Student: The nanobody covers a patch of strands and neighboring loops on a DUF6916 domain-containing protein from Pseudomonadota.

The target sequence is: MSQIPTFEQFERQLGQPWTLRWDEGEGLAITLVEVAEGTAMNARYQCYDAVFAQPPGVQMPQHVYRLCSPEGDEWDVMLTPIGPDQEGDCHLLQALFHVKRPKPVGTHP

The starting binder is: QLQLVESGGGLVQAGGSLRLSCTASGSAFLIGWFRQGPGKEREFVAMIYVQNGTTLYADSVKGRFTISRDNAKNTLYLQMNSLKSEDTAVYYCAALSKSKGIFRYVWGKGTRVTVSS

Predicted complex (target, then binder):
Amino acid sequence: MSQIPTFEQFERQLGQPWTLRWDEGEGLAITLVEVAEGTAMNARYQCYDAVFAQPPGVQMPQHVYRLCSPEGDEWDVMLTPIGPDQEGDCHLLQALFHVKRPKPVGTHP
Amino acid sequence: QLQLVESGGGLVQAGGSLRLSCTASGSAFLIGWFRQGPGKEREFVAMIYVQNGTTLYADSVKGRFTISRDNAKNTLYLQMNSLKSEDTAVYYCAALSKSKGIFRYVWGKGTRVTVSS
Repeated sequence: MSQIPTFEQFERQLGQPWTLRWDEGEGLAITLVEVAEGTAMNARYQCYDAVFAQPPGVQMPQHVYRLCSPEGDEWDVMLTPIGPDQEGDCHLLQALFHVKRPKPVGTHP
Repeated sequence: QLQLVESGGGLVQAGGSLRLSCTASGSAFLIGWFRQGPGKEREFVAMIYVQNGTTLYADSVKGRFTISRDNAKNTLYLQMNSLKSEDTAVYYCAALSKSKGIFRYVWGKGTRVTVSS
């Protein structure tokens, strides 16, 4: 059972509303606007990030949030503010992952 | 470059109805309505996600307001029924877009709705 969202889970839900929770309330709807792979330390690892747009004027702090996907999956994920856009009220949150790739079952090179 | 043009505001008596329109000149992740009443901060009213049509509403307007989109005309509508004096505000069409690598909320100029008692 994965304790983090996979790259494919983010990719599948790009452009859709996700829910951010930090207490027992109903949470905050945020929009997944970017999913990208980065450079990992070696071929056994995968580095990727997801960027979320908050509603206009909303600026949540860095925190470990409960992130809920449109399909109902939930994870505890650190989200970090990554600067506001130049001319607007669109504030972004980023999650960054650097994890071992899954091993193929039954493959012994 | 995304541009938004609003229309449909006006004076209406309490209990009445009004339909706002917003024509978009491009694509967006989501598009919706916000409002700012006298002496108040701007607040969310309703939005629709372009890719799958998911809608969200503020609790204060659920059951009275309906957001919809006509893809052929690239036009967003807000049908406002059972209007109350507390609905008096400038209503803004807004959309989340990406242009030249920059994410931004793009805003219309607003249209005034006045609900008289």

How do they meet?

Tutor: Every structure and binding effect here is computed, not measured. Numbering runs sequentially along each chain, without an antibody scheme. Binder Y49 lies against target Q16, P17 and T31, and binder F103 against target V33, E34 and L92. Binder F34, Y105 and W107 gather around target P56. Each design is compared with its parent, the best so far.

Student: What happens with F29L and L96A?

Tutor: The pair is predicted to be severely damaging. In the parent, F29 rests on target V33, and L96 on target T31 and A53. The variant cannot be placed reliably, and this design alone cannot separate the changes.

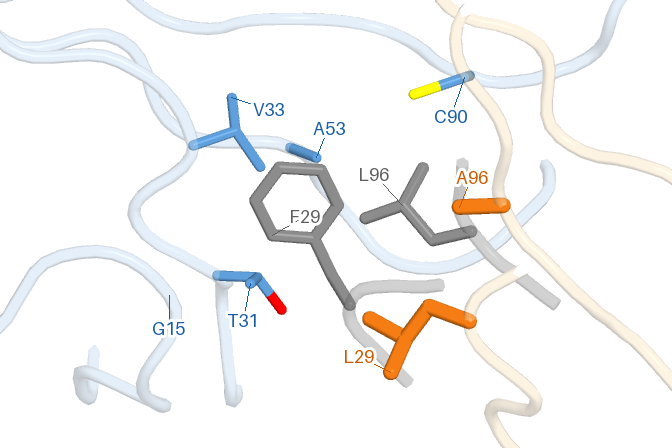
F29L and L96A overlaid on the parent's pose near target T31, V33 and A53, with old side chains gray, new ones orange and target residues blue. The close-ups each come from a single predicted structure, whose polar contacts are dashed; a bond that most other predictions lack is treated as absent in the text.

Student: And L30Q with R104H?

Tutor: These are also predicted to be severely damaging. The parent's L30 only grazes target T31, and its R104 grazes target E87 and C90. Such light contacts do not explain why no dependable pose remains.

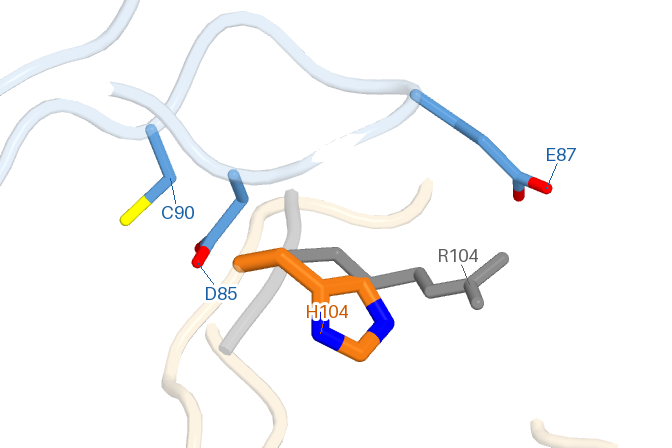
R104H overlaid on the parent's pose near target D85, E87 and C90.

Student: What about L56V?

Tutor: It is predicted to be damaging. Leucine just reaches target A29, while the shorter valine makes no lasting contact, so reach may matter here.

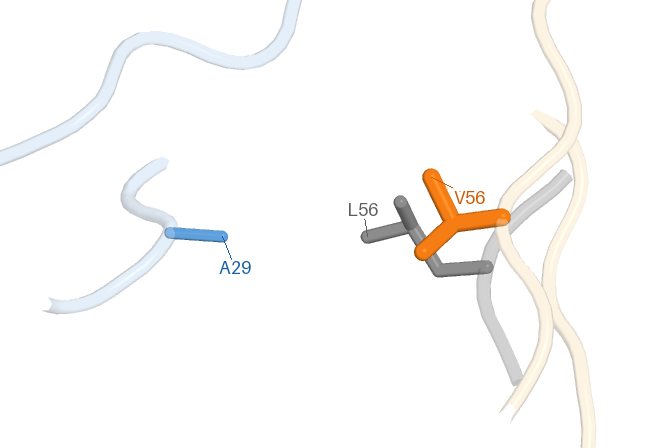
L56V beside target A29.

Student: How does F29L fare alone?

Tutor: It is predicted to be advantageous and becomes the parent. Leucine touches target V33 more lightly than phenylalanine, while binder L96 shifts from target T31 and A53 to C90. This points to L96A as the likely problem in the earlier pair.

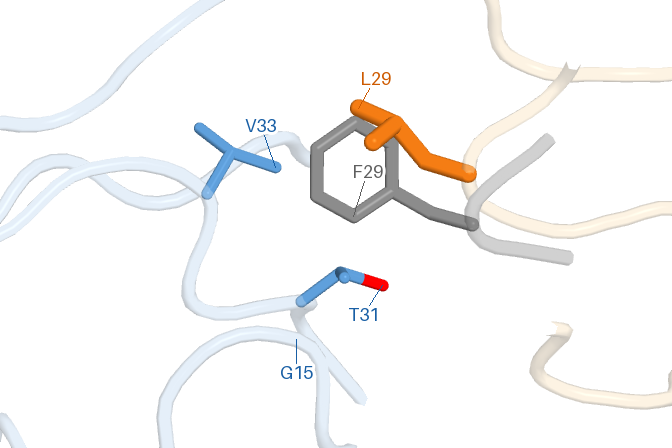
F29L near target G15, T31 and V33.

Student: What does L29Y do?

Tutor: Tyrosine is predicted to be damaging. Both side chains merely brush target V33, and binder N52 gains packing against target Q16. Since leucine outranks both aromatics, a smaller aliphatic group may fit best.

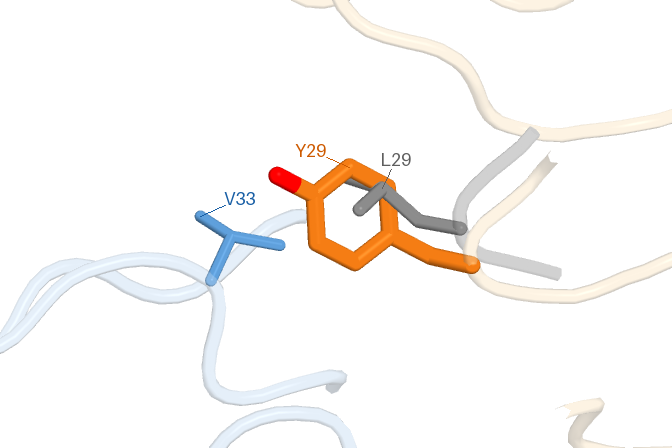
L29Y beside target V33.

Student: And L96I?

Tutor: That change is predicted to be severely damaging. Leucine sits against target C90, but with isoleucine the binder has no credible placement. The two are equal in size, so branching near the backbone may be the difficulty.

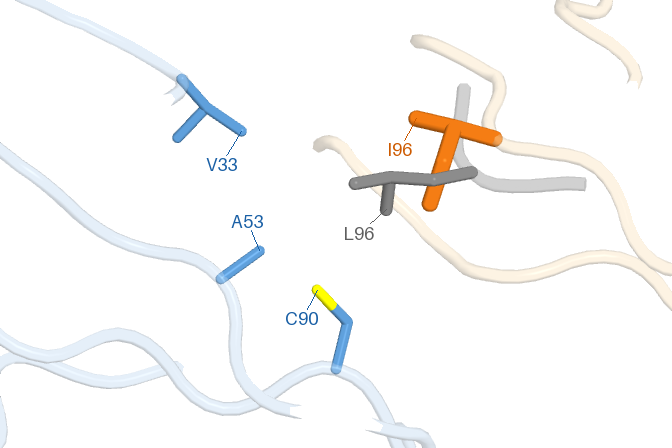
L96I overlaid on the parent's pose near target V33, A53 and C90.

Student: What about I31M with F103Y?

Tutor: Together they are predicted to be advantageous, and both carry forward. Y103 keeps the ring's contacts with target V33, E34 and L92, adding hydrogen bonds to E34 and the V33 backbone. Binder position 31 has no stable contact either way. The new hydroxyl is a plausible cause, but neither change is isolated.

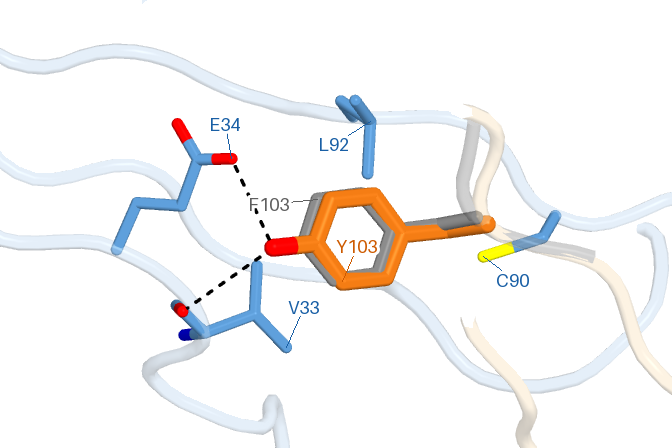
F103Y near target V33, E34 and L92.

Student: How about I102R?

Tutor: It is predicted to be tolerated, ranking about level, so the parent stays. Neither side chain consistently engages the target in this background.

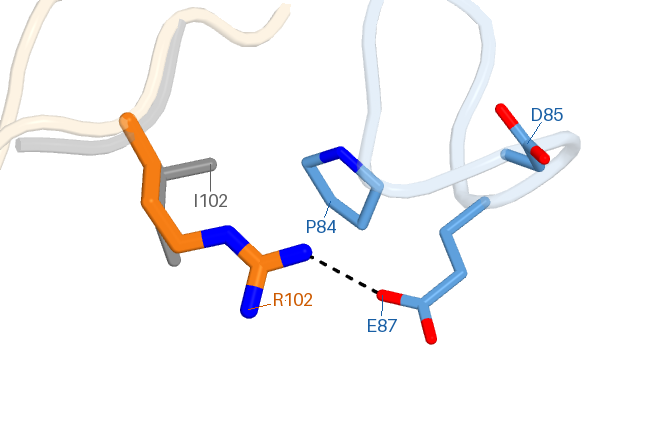
I102R with target P84, D85 and E87.

Student: Suppose N52G, S99Y, I102R and Y103W come together?

Tutor: The combination is predicted to be advantageous and becomes the parent. W103 retains packing against target V33 and a hydrogen bond to E34, but gives up the V33 backbone bond and packing against E34 and L92. Binder positions 52 and 54 lose hydrogen bonds to target Q16, while the backbone of binder Q51 gains one. Binder L29 now meets target G15, and binder L96 moves from target C90 to T31. Binder positions 99 and 102 remain disengaged. No single change can take the credit.

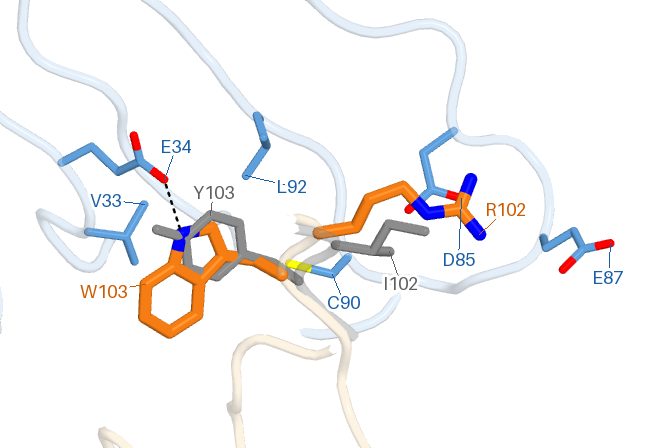
Y103W and I102R with target V33, E34, D85 and L92.

Student: What does K98R do?

Tutor: Arginine is predicted to be tolerated, with no clear difference, and the parent stays. The lysine's salt bridge to target E34 disappears while binder R42 forms one with target D89, perhaps compensating.

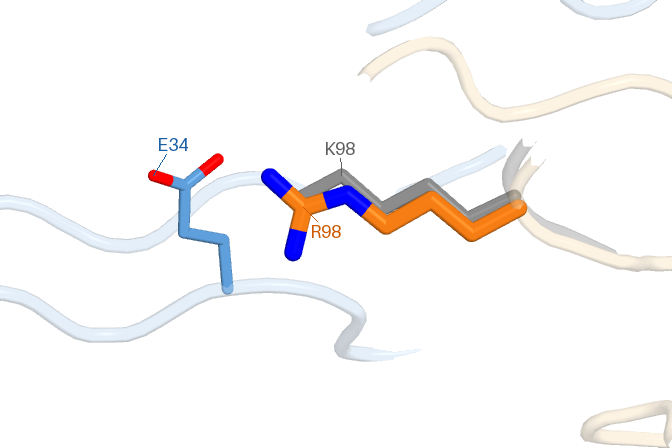
K98R with target E34.

Student: And R102K with W103M?

Tutor: This design is predicted to be severely damaging. The parent's R102 has no lasting contact, whereas its W103 engages target V33 and E34. Losing that ring and its hydrogen bond may be why no reliable pose emerges, though the changes are not separated.

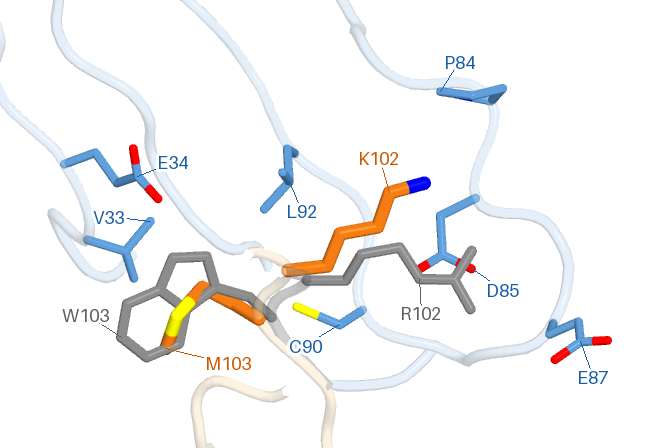
W103M and R102K overlaid on the parent's pose with target V33, E34 and D85.

Student: What about Y49F, L96F, K98L and Y105F?

Tutor: The set is predicted to be severely damaging, leaving the placement uncertain. In the parent, Y49 and Y105 hydrogen-bond to target T31 and the Q54 backbone respectively, K98 pairs with target E34, and L96 touches target T31. Removing those polar groups or enlarging the leucine could each contribute.

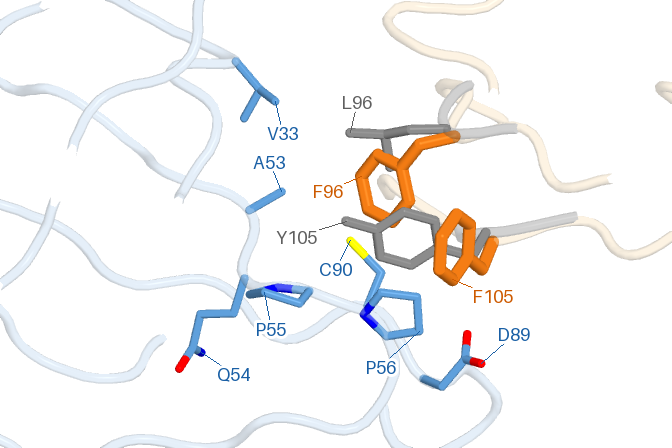
Y105F and L96F overlaid on the parent's pose near target A53, Q54, P56 and C90.

Student: How do L30E, L56F, L96D and W103Y fare?

Tutor: They are predicted to be severely damaging, with no trustworthy pose. The parent's L30 and L96 both lie against target T31, where burying carboxylates would probably be costly. The other changes also alter contacting residues: L56 skims target P17 and A29, and W103 meets target V33 and E34.

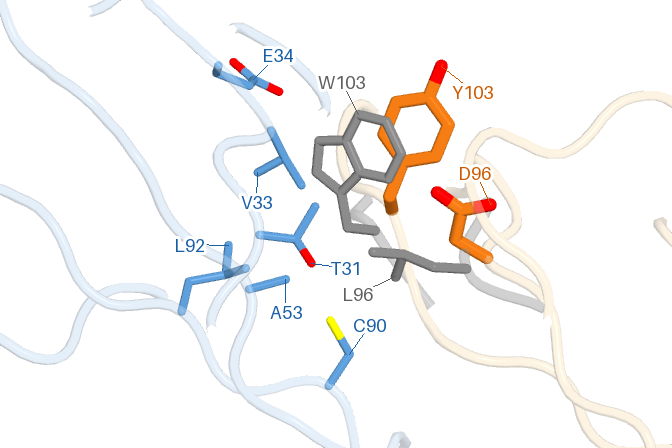
W103Y and L96D overlaid on the parent's pose near target T31, V33 and E34.

Student: And L30N with Y49V?

Tutor: This pair is predicted to be severely damaging too. Both parent residues cover target T31, and Y49 also hydrogen-bonds to it and reaches target Q16 and P17. The variant's placement is unresolved; a polar amide and a short valine probably cannot cover that surface.

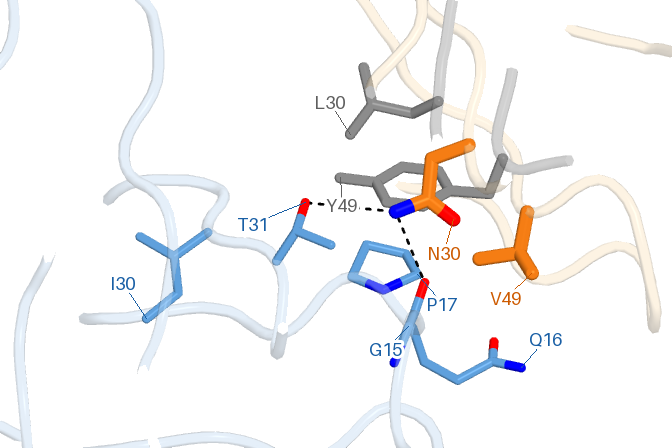
Y49V and L30N with target Q16, P17 and T31.

Student: What follows from L30E, M47Y, Q51K and W103Y?

Tutor: The design is predicted to be severely damaging, despite new hydrogen bonds. E30 trades packing for a bond to target T31, K51 adds one to the target's L14 backbone, and Y103 regains one to the target's V33 backbone. Y47 newly grazes target P56. However, binder Y49 loses its bond to target T31 and its packing against Q16, and binder L29 leaves target G15. Those losses may outweigh the gains.

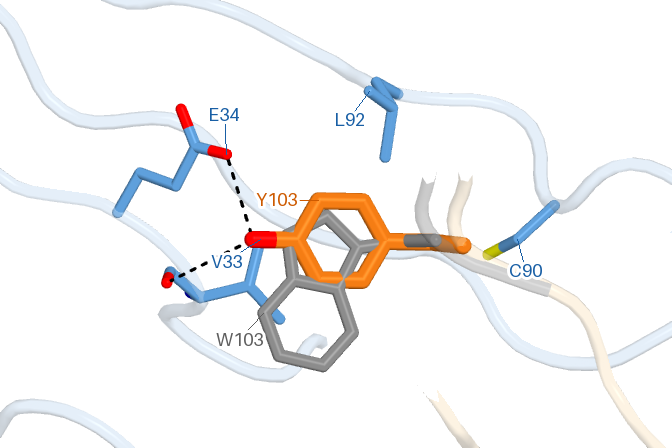
W103Y near target V33, E34 and L92.

Student: What about L30I, Y49Q, K98I and R104Q?

Tutor: These are predicted to be severely damaging, and no convincing complex results. They replace both residues at binder positions 30 and 49 that cover target T31, the salt-bridge partner of target E34, and a faint contact with target C90. The blame cannot be apportioned.

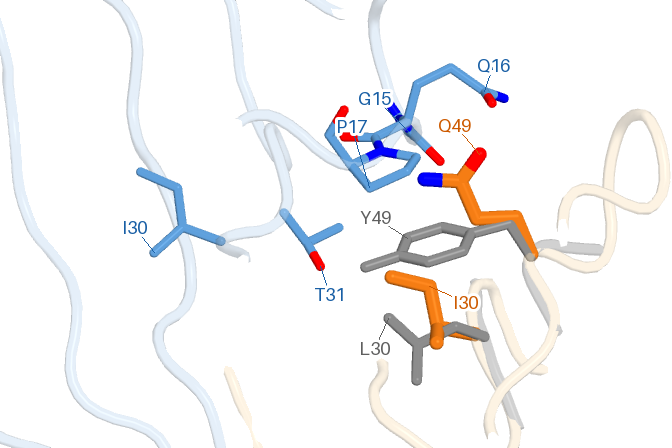
Y49Q and L30I overlaid on the parent's pose near target Q16, P17 and T31.

Student: And Q51A, L56Y, K100R and W103Y?

Tutor: That combination is predicted to be damaging. A51 keeps its backbone bond to target Q16, Y56 sits more fully against target P17 and A29, and binder position 100 stays disengaged. Y103 bonds to the target's V33 backbone instead of E34, and binder L29 loses target G15. Either lost contact might matter.

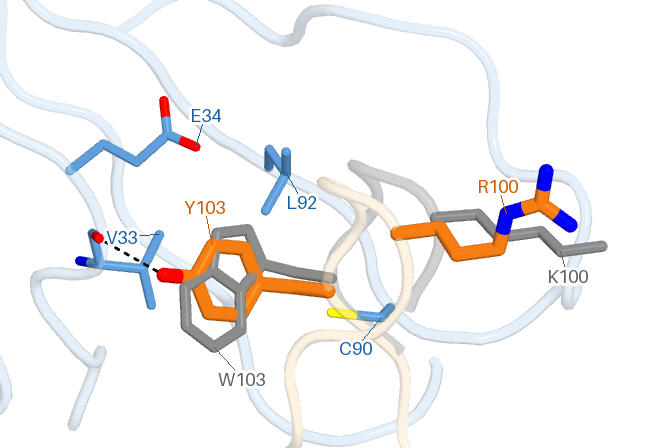
W103Y and K100R with target V33 and E34.

Student: How about L30Q, T54Y, L96A and Y105N?

Tutor: Together they are predicted to be severely damaging. The parent's L30 and L96 cover target T31, its T54 meets target P17, and its Y105 spans target P55, P56, D89 and C90. Losing so much nonpolar surface may explain why the variant cannot be positioned reliably.

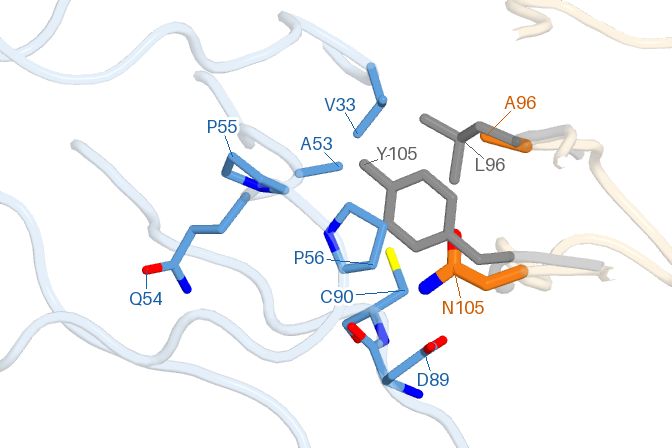
Y105N and L96A overlaid on the parent's pose near target P55, P56, D89 and C90.

Student: What does L56Y do alone?

Tutor: It is predicted to be tolerated, without displacing the parent. Light contact with target P17 and A29 becomes fuller packing, binder L96 gains target A53, and binder D59 no longer sits near the like-charged target E26, all without clear benefit. The earlier setback involving L56Y therefore probably depends on the accompanying changes.

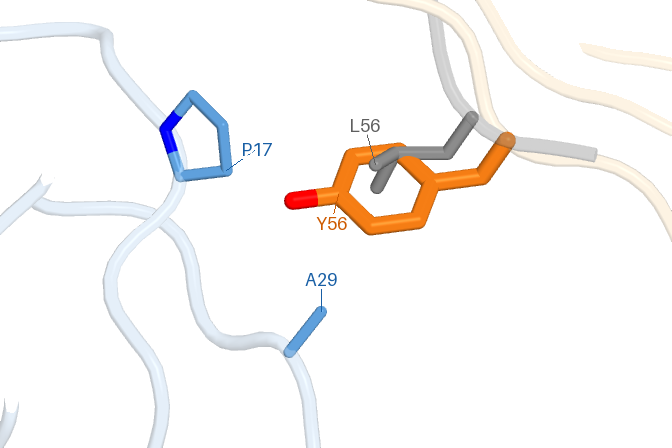
L56Y near target P17 and A29.

Student: Which design ranks highest overall?

Tutor: The one carrying F29L, I31M, N52G, S99Y, I102R and F103W. It is predicted to be strongly advantageous over the start, with a confidently modelled interface.

Its sequence is: QLQLVESGGGLVQAGGSLRLSCTASGSALLMGWFRQGPGKEREFVAMIYVQGGTTLYADSVKGRFTISRDNAKNTLYLQMNSLKSEDTAVYYCAALSKYKGRWRYVWGKGTRVTVSS

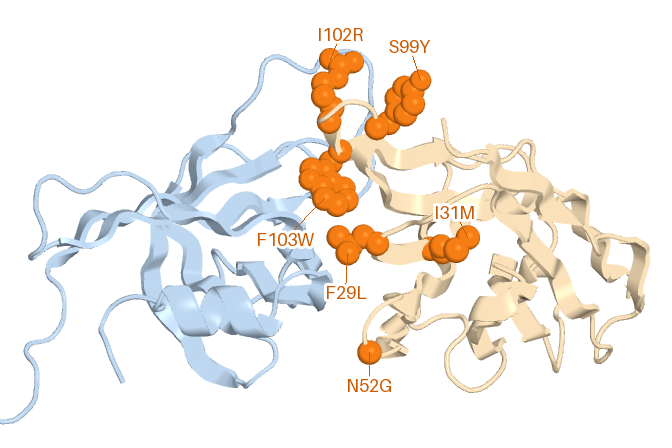
The whole final complex, with the target pale blue, the binder pale orange and side chains that differ from the start as orange spheres.

Student: What does this target want from a binder?

Tutor: The predictions favor binder L30, Y49 and L96 around target T31, combining nonpolar cover with a tyrosine hydrogen bond. At binder position 103, they favor an aromatic that can hydrogen-bond to target E34 while resting on V33. Binder F34, Y105 and W107 supply rings around target P56, and binder K98 pairs with target E34, although arginine is tolerated.

Single changes support leucine over aromatics at binder position 29, leucine over isoleucine at 96, and leucine or tyrosine over valine at 56. Combined changes argue, less directly, against polar residues at 30, small or charged residues at 96, methionine at 103, and replacing Y49 or Y105. Extra contacts alone do not ensure better predicted binding.